# Side-chain replacements in a nanobody against a nucleoplasmin-like protein

The target was a nucleoplasmin-like domain-containing protein from Trichomonas vaginalis, possibly just one domain of it: METITIPYGKKVKVTVPSDSETTLTINGAAISVEKEIPTSGRVVIYLSSIQNGKAGPEIAIAPLTIGKAETCKLDYIFEPTNQFILSTKGDKIDVVVHTYLMNFEKPEIEILE

The starting binder was a 126-residue nanobody: QVQLVESGGGLVQAGGSLRLSCAASGNFSGNNYWGWYRQTPGSQRELVATILIIPVISAGNTNYVDSVKGRFTISGDNAKNTVYLQMSSLKPEDTAVYYCNLEDLEVLPPDEYDYWGQGTQVTVSS

In silico complex, binder last:
């Protein structure tokens, strides 16, 4: 399992390894606890698939709200070589996304902007 | 403005079944995070079940509090802007006011994204 941090205000590009024999699954999201967490706030995680080098539309995929729902169960599946961008909108809160690949494989992660 | 109307509550014997409905009306997107919560007097509302509906990617992820897993099922009918909570094998501990919640995923703070119904009473007798 690999945890991807999405800092507030940043976009994170994820690439599934080309030599992967399995899919990458996004299986959860949570508010990051690595920094001080505000007492309230909401952030929404967005996903944009990349095809032919172009990012598609940003789609809201997970809401996280301090004090209400600080984790979210997900089940999004990506094939080898797939690329996508994770980002957030809302309050100034960092989030983490949990991914799974078999055989100790790891996605390529690039923080943009 | 969004309105949520719950229905289907009532009195039922332990071991019985009820189906709650929550119908939404008003101006909201099709990308929504729905929930059922319940509350007893003197306690905070607790999450019961959620469903994440994002039609463009065919999302329908569900989640449940441990105490209702295997007994309750949340489902949605996006054409009717309605979610359901099918409750079976009901126990007296399930007695509560059940509230429907809708979060519009395309609305961000500080705008209002979070809507609640007025609740429906479920009473499970021994």
């Amino acid at each position: 399992m690999e945890t991807i941090t999405i800092p507030y205000g940043k976009k994170v590009k994820v690439t599934v390894p080309s030599d992967s024999e399995t899919t990458l699954t996004i299986n959860g999201a949570a508010i990051s606890v690595e920094k001080e967490i505000p007492t309230s706030g909401r952030v929404v995680i967005y996903l944009s698939s990349i095809q032919n080098g172009k990012a598609g539309p940003e789609i809201a995929i997970a809401p996280l709200t301090i004090g209400k729902a600080e984790t979210c169960k997900l089940d999004y599946i990506f094939e080898p070589t797939n690329q996508f961008i994770l980002s957030t909108k809302g309050d100034k809160i960092d989030v983490v996304v949990h991914t799974y690949l078999m055989n100790f494989e790891k996605p390529e992660i690039e923080i943009l902007e | 403005q969004v309105q949520l109307v719950e229905s289907g509550g009532g009195l039922v014997q332990a071991g019985g079944s009820l189906r709650l409905s929550c119908a939404a009306s008003g101006n909201f997107s099709g990308n929504n995070y729905w929930g059922w919560y319940r509350q007893t007097p003197g306690s905070q509302r607790e999450l019961v079940a959620t469903i994440l509906i994002i039609p463009v990617i065919s999302a329908g992820n569900t989640n449940y509090v441990d105490s209702v897993k295997g007994r309750f099922t949340i489902s949605g009918d996006n054409a009717k802007n309605t979610v359901y909570l099918q409750m079976s094998s009901l126990k007296p501990e399930d007695t509560a006011v059940y509230y429907c919640n809708l979060e519009d995923l395309e609305v961000l703070p500080p705008d209002e994204y979070d809507y609640w119904g007025q609740g429906t009473q479920v009473t499970v007798s021994s």

The site lay mostly on strands, combining hydrophobic target residues such as V44, I59, A60, I61 and P63 with the positively charged R42, K68 and K89. The nanobody met it with all three CDR loops and some framework. Numbering runs sequentially along each chain, without an antibody scheme.

All structures and effects here are a model's predictions, plausible but never checked by experiment. Each mutant was built from, and compared with, the best design so far, called the baseline.

## L52F, I57L and Y113R

In the binder's CDR2, L52 grazed target I61, P63, L74 and Y76, while I57 rested on Y76. CDR3's Y113 lay against target R42. The mutant replacing all three was predicted to bind worse and had no reliable placement. Crowding by phenylalanine or repulsion between arginines could be responsible.

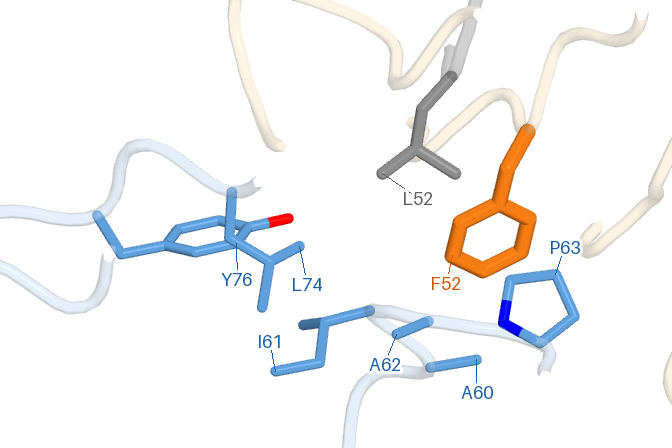
L52F near target I61, P63, L74 and Y76, with the old side chain gray, the new one orange and target residues blue. Here and below, any dashes link polar atoms that lie close in one sampled model; only those that persist from model to model count as bonds in the text.

## L105G

CDR3's L105 sat against target A60 and P63. Replacing it with glycine was expected to hurt, and left the binding geometry uncertain. Glycine has no side chain, so this hydrophobic patch probably lost its cover.

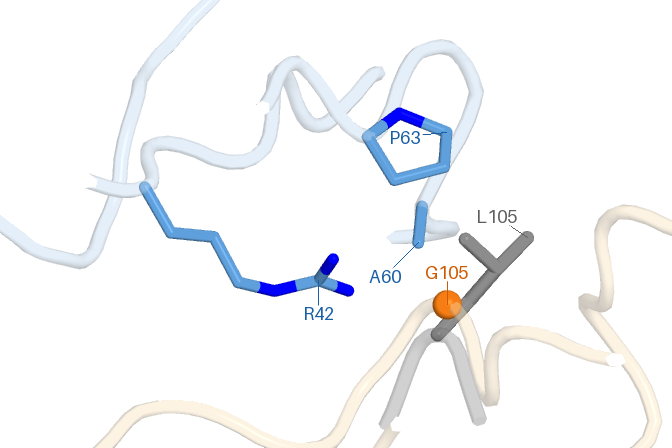
L105G beside target R42, A60 and P63.

## N101W

The binder's N101 hydrogen-bonded to target K68. With tryptophan there, the nanobody was predicted to bind worse. No dependable complex emerged, perhaps because the base of CDR3 lacked room for the large ring.

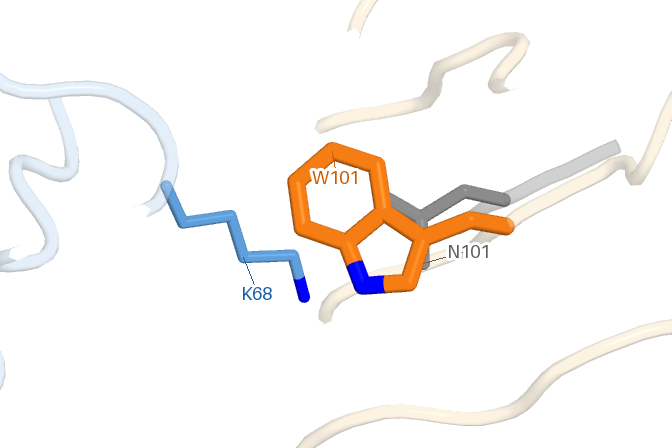
N101W next to target K68.

## I57V

This replacement trimmed one carbon from the binder's I57, which touched target Y76. Predicted binding stayed about the same, and the baseline was retained. Valine made no consistent contact, and binder L108 slipped off target V44, suggesting that neither contact mattered much at this stage.

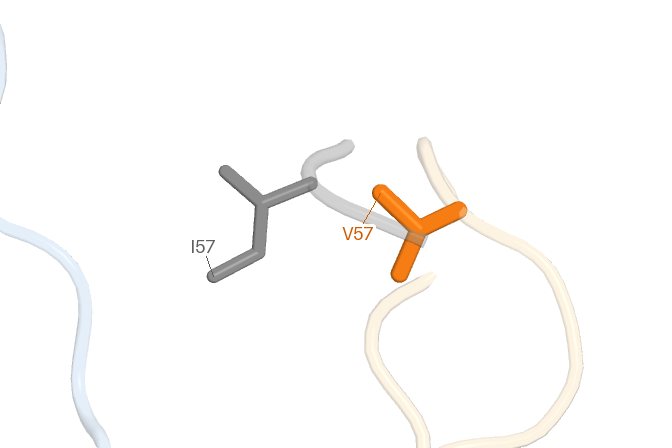
I57V, with the old binder overlaid on the new pose and no target residue near enough to draw.

## D114G

CDR3's D114 formed a salt bridge with target K68. The glycine mutant was expected to bind worse and could not be placed with confidence. Losing the charge pair, and perhaps loosening the loop, would explain that.

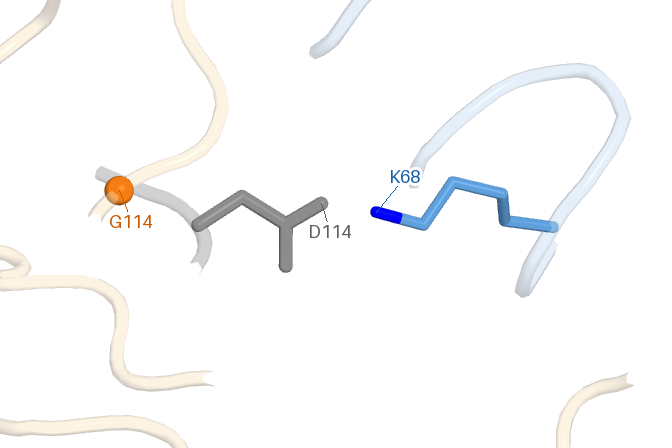
D114G alongside target K68.

## L52W, A59E and Y113L

Binder L52 and A59 both brushed target Y76, with L52 also skimming I61, P63 and L74, and binder Y113 leaned on target R42. Together, the replacements were expected to hurt badly. No clear pose remained to separate the effects of added bulk, added charge and a lost ring.

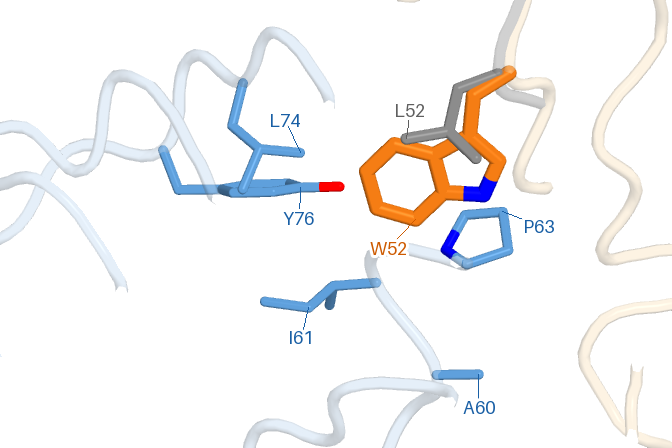
L52W near target I61, P63, L74 and Y76, with the mutant overlaid on the baseline pose.

## D104Y, L108W and D114Y

In CDR3, D104 made a backbone hydrogen bond to target R42, L108 touched target V44 and K89, and D114 paired with target K68. Making all three aromatic gave a mutant predicted to bind far worse, with no settled position. It may have suffered from trading two acids for bulky rings beside a positive surface.

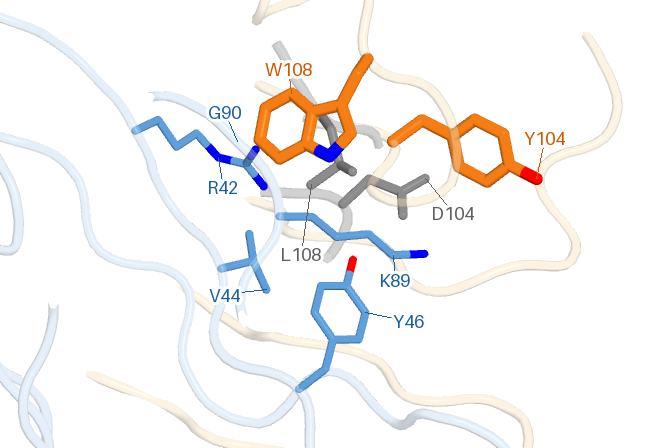
L108W and D104Y near target R42, V44, Y46 and K89.

## E103I

The binder's E103 formed salt bridges with both target R42 and K68. Isoleucine was expected to hurt severely, and the model found no convincing complex. A purely hydrocarbon side chain probably left those charged groups without a polar partner.

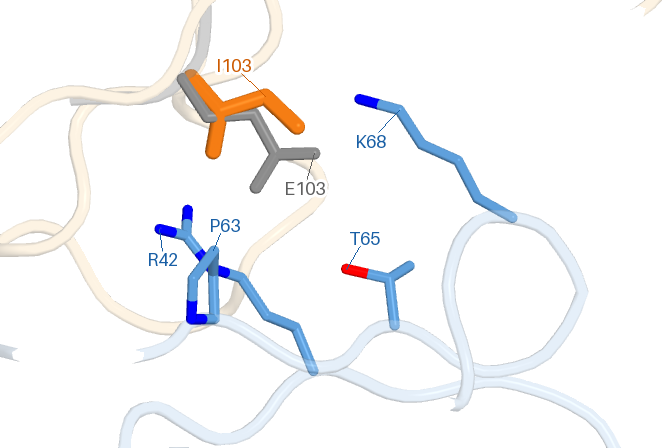
E103I among target R42, P63, T65 and K68, with the mutant overlaid on the baseline pose.

## I54N

CDR2's I54 lay on target I61. The asparagine mutant was predicted to bind better and became the baseline. N54 rested on target I59 instead, while binder L105 gained a backbone hydrogen bond to target Y46 and binder L108 left target V44. A slight reseating of the nanobody may have mattered more than the asparagine's own contact.

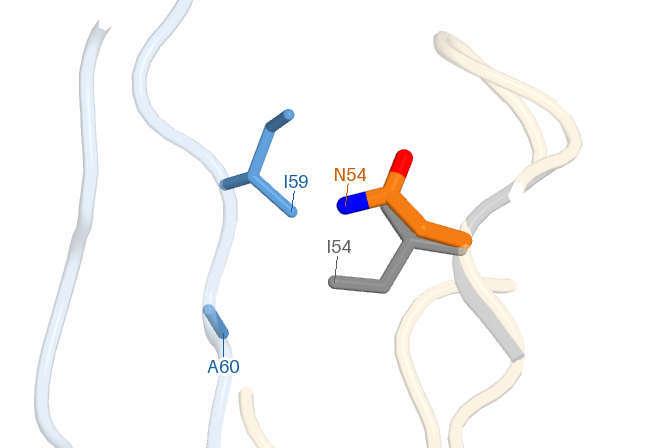
I54N beside target I59 and A60, with the old binder overlaid on the new pose.

## N54Y, L105F and L108Y

Binder N54 now touched target I59, and binder L108 touched target K89. The binder's L105 covered target V44, A60 and P63 and bonded through backbone to Y46. Three aromatic replacements here were predicted to bind far worse. The pose became uncertain, possibly through crowding, though no one ring could be blamed.

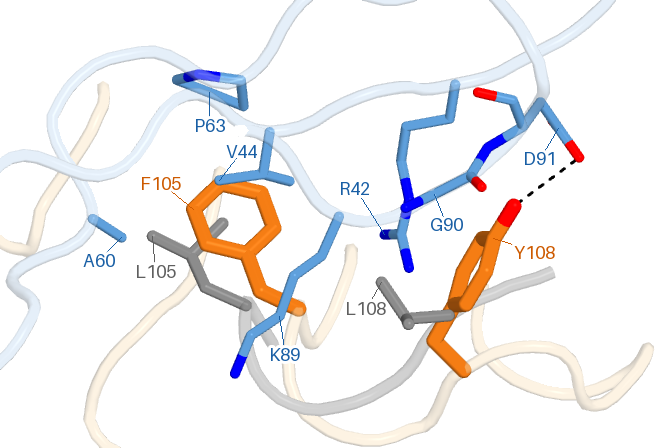
L105F and L108Y near target V44, A60, P63 and K89.

## N31V, N101W and E103R

CDR1's N31 only just reached target A60. Binder N101 bonded to target K68, and binder E103 bridged target R42 and K68 while touching P63. This combination was expected to hurt greatly and yielded no trustworthy structure. N101W had already been unfavorable alone, and arginine at 103 likely added repulsion.

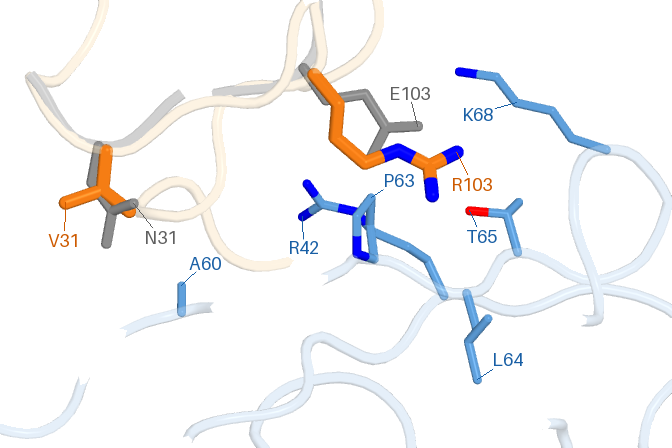
E103R and N31V near target R42, A60 and K68, with the mutant overlaid on the baseline pose.

## D104I, L105F and L108W

These CDR3 replacements affected D104, with its backbone bond to target R42, L105 on the target's V44, A60 and P63, and L108 against target K89. Much worse binding was predicted, without a well-defined pose. The added bulk may have distorted the loop, but the individual effects were unresolved.

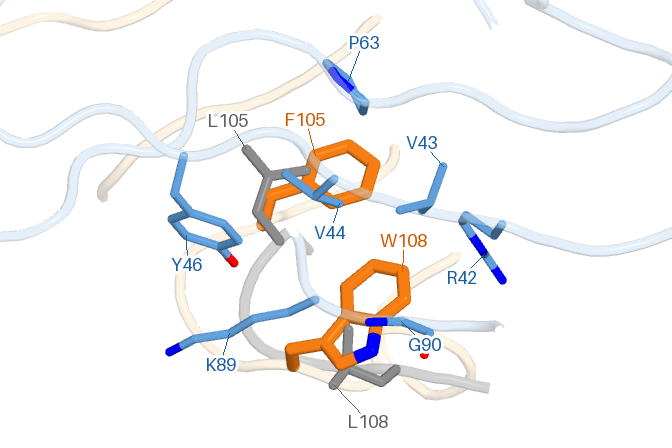
L105F and L108W near target R42, V44, P63 and K89.

## E103I in the N54 background

In this baseline, binder E103 touched target P63 as well as pairing with R42 and K68. Isoleucine was again predicted to bind far worse, with no secure placement. Hydrophobic contact with the proline apparently could not substitute for polar interactions.

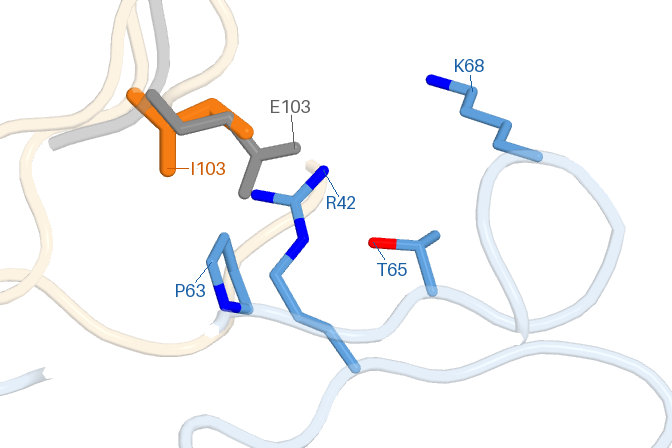
E103I facing target R42, P63, T65 and K68.

## L105P

The binder's L105 offered a side chain to target V44, A60 and P63, and a backbone hydrogen bond to Y46. Proline was expected to hurt sharply, and the complex lost definition. It reaches less far than leucine and restricts the backbone, so it probably spoiled both the packing and the loop's shape.

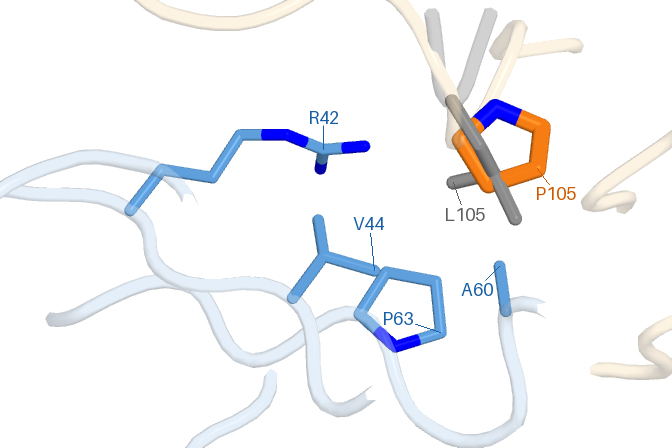
L105P beside target R42, V44, A60 and P63.

## L108F

Binder L108 was in contact with target K89 alone. With phenylalanine, the mutant was predicted to bind better, and it took over as the baseline. F108 spanned target V44, K89 and G90, its flat ring likely covering more of this surface. Tryptophan and tyrosine had appeared here only in combinations, so their own effects remained unknown.

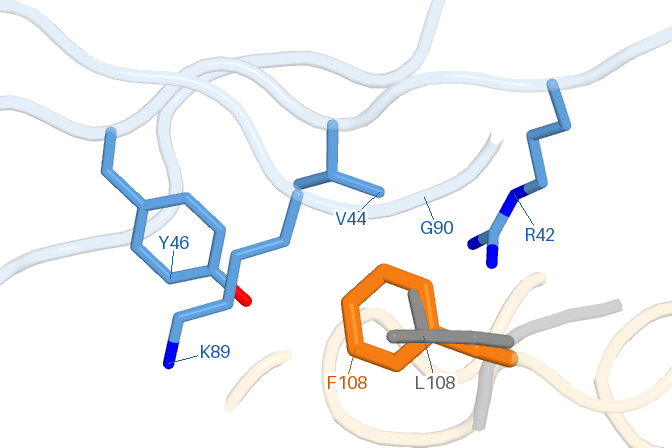
L108F near target V44, K89 and G90.

## L52W

By now, the binder's L52 nestled against target I61. Tryptophan on its own was expected to hurt heavily, leaving no credible pose. Both earlier mutants with a ring here had also fared poorly, which suggests limited space.

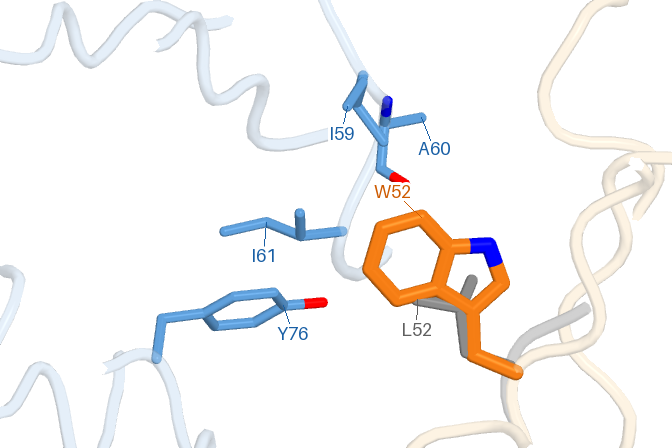
L52W near target I59, I61 and Y76, with the mutant overlaid on the baseline pose.

## E103H, V107N and P109K

In CDR3, E103 held its two salt bridges and touched target P63, V107 made a backbone hydrogen bond to target R42, and P109 had no lasting contact. The triple mutant was predicted to bind better, so all three replacements entered the baseline.

H103 hydrogen-bonded to target R42 and packed against it and P63. N107 preserved the backbone bond, and K109 made no regular contact. Binder Y33 gained contact with target A62, and binder Y113 added a backbone bond to target R42. Binder Y37 and N101 let go of target K68, while binder K69 no longer sat near the like-charged target K73.

Closer engagement of R42 and relief of that repulsion may have outweighed the losses. No single replacement could be credited, but position 103 evidently did not require an acid.

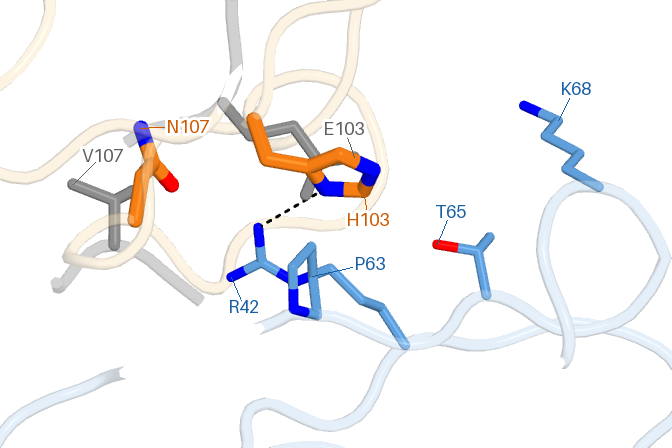
E103H and V107N near target R42, P63, T65 and K68.

## N107G

Binder N107 reached target R42 through a backbone hydrogen bond. Glycine was predicted to bind far worse, and no firm pose was found. The contacts alone did not explain this, since glycine retains its backbone. Extra flexibility may have unsettled a shape that both valine and asparagine supported.

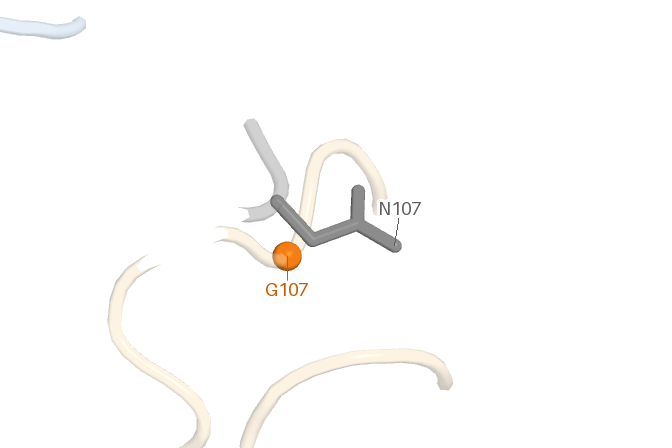
N107G, with no target residue near enough to draw.

## What this target wants from a binder

The best design carried I54N, E103H, V107N, L108F and P109K. It was predicted to bind far better than the start, with a confidently modelled interface: QVQLVESGGGLVQAGGSLRLSCAASGNFSGNNYWGWYRQTPGSQRELVATILINPVISAGNTNYVDSVKGRFTISGDNAKNTVYLQMSSLKPEDTAVYYCNLHDLENFKPDEYDYWGQGTQVTVSS

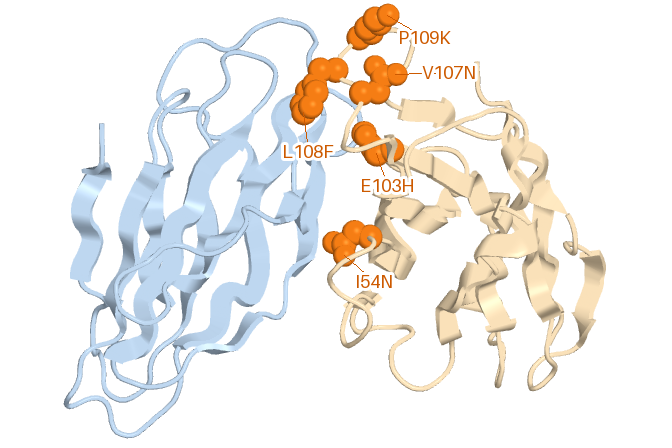
The final complex, with the target pale blue, the binder pale orange and side chains changed from the start as orange spheres.

The predictions favor a CDR3 gathered around target R42, with backbone hydrogen bonds from binder positions 104, 107 and 113. Position 103 suits a polar partner for that arginine, histidine in the best design, and an acid at 114 pairs with target K68.

They also favor well-sized hydrophobic side chains: leucine at binder 105 over target V44, A60 and P63, phenylalanine at 108 across target V44, K89 and G90, and leucine at 52 against target I61. In support, binder Y33 covers target A62 and P63, binder V56 and I57 meet target I59, and framework N63 bonds to the backbone of target K73. Asparagine is preferred to isoleucine at binder 54, despite making no steady contact in the final model.

The predictions disfavor tryptophan at 52 or 101, isoleucine at 103, proline at 105, and glycine at 105, 107 or 114. Every mutant that introduced several aromatic rings at once was also expected to bind far worse.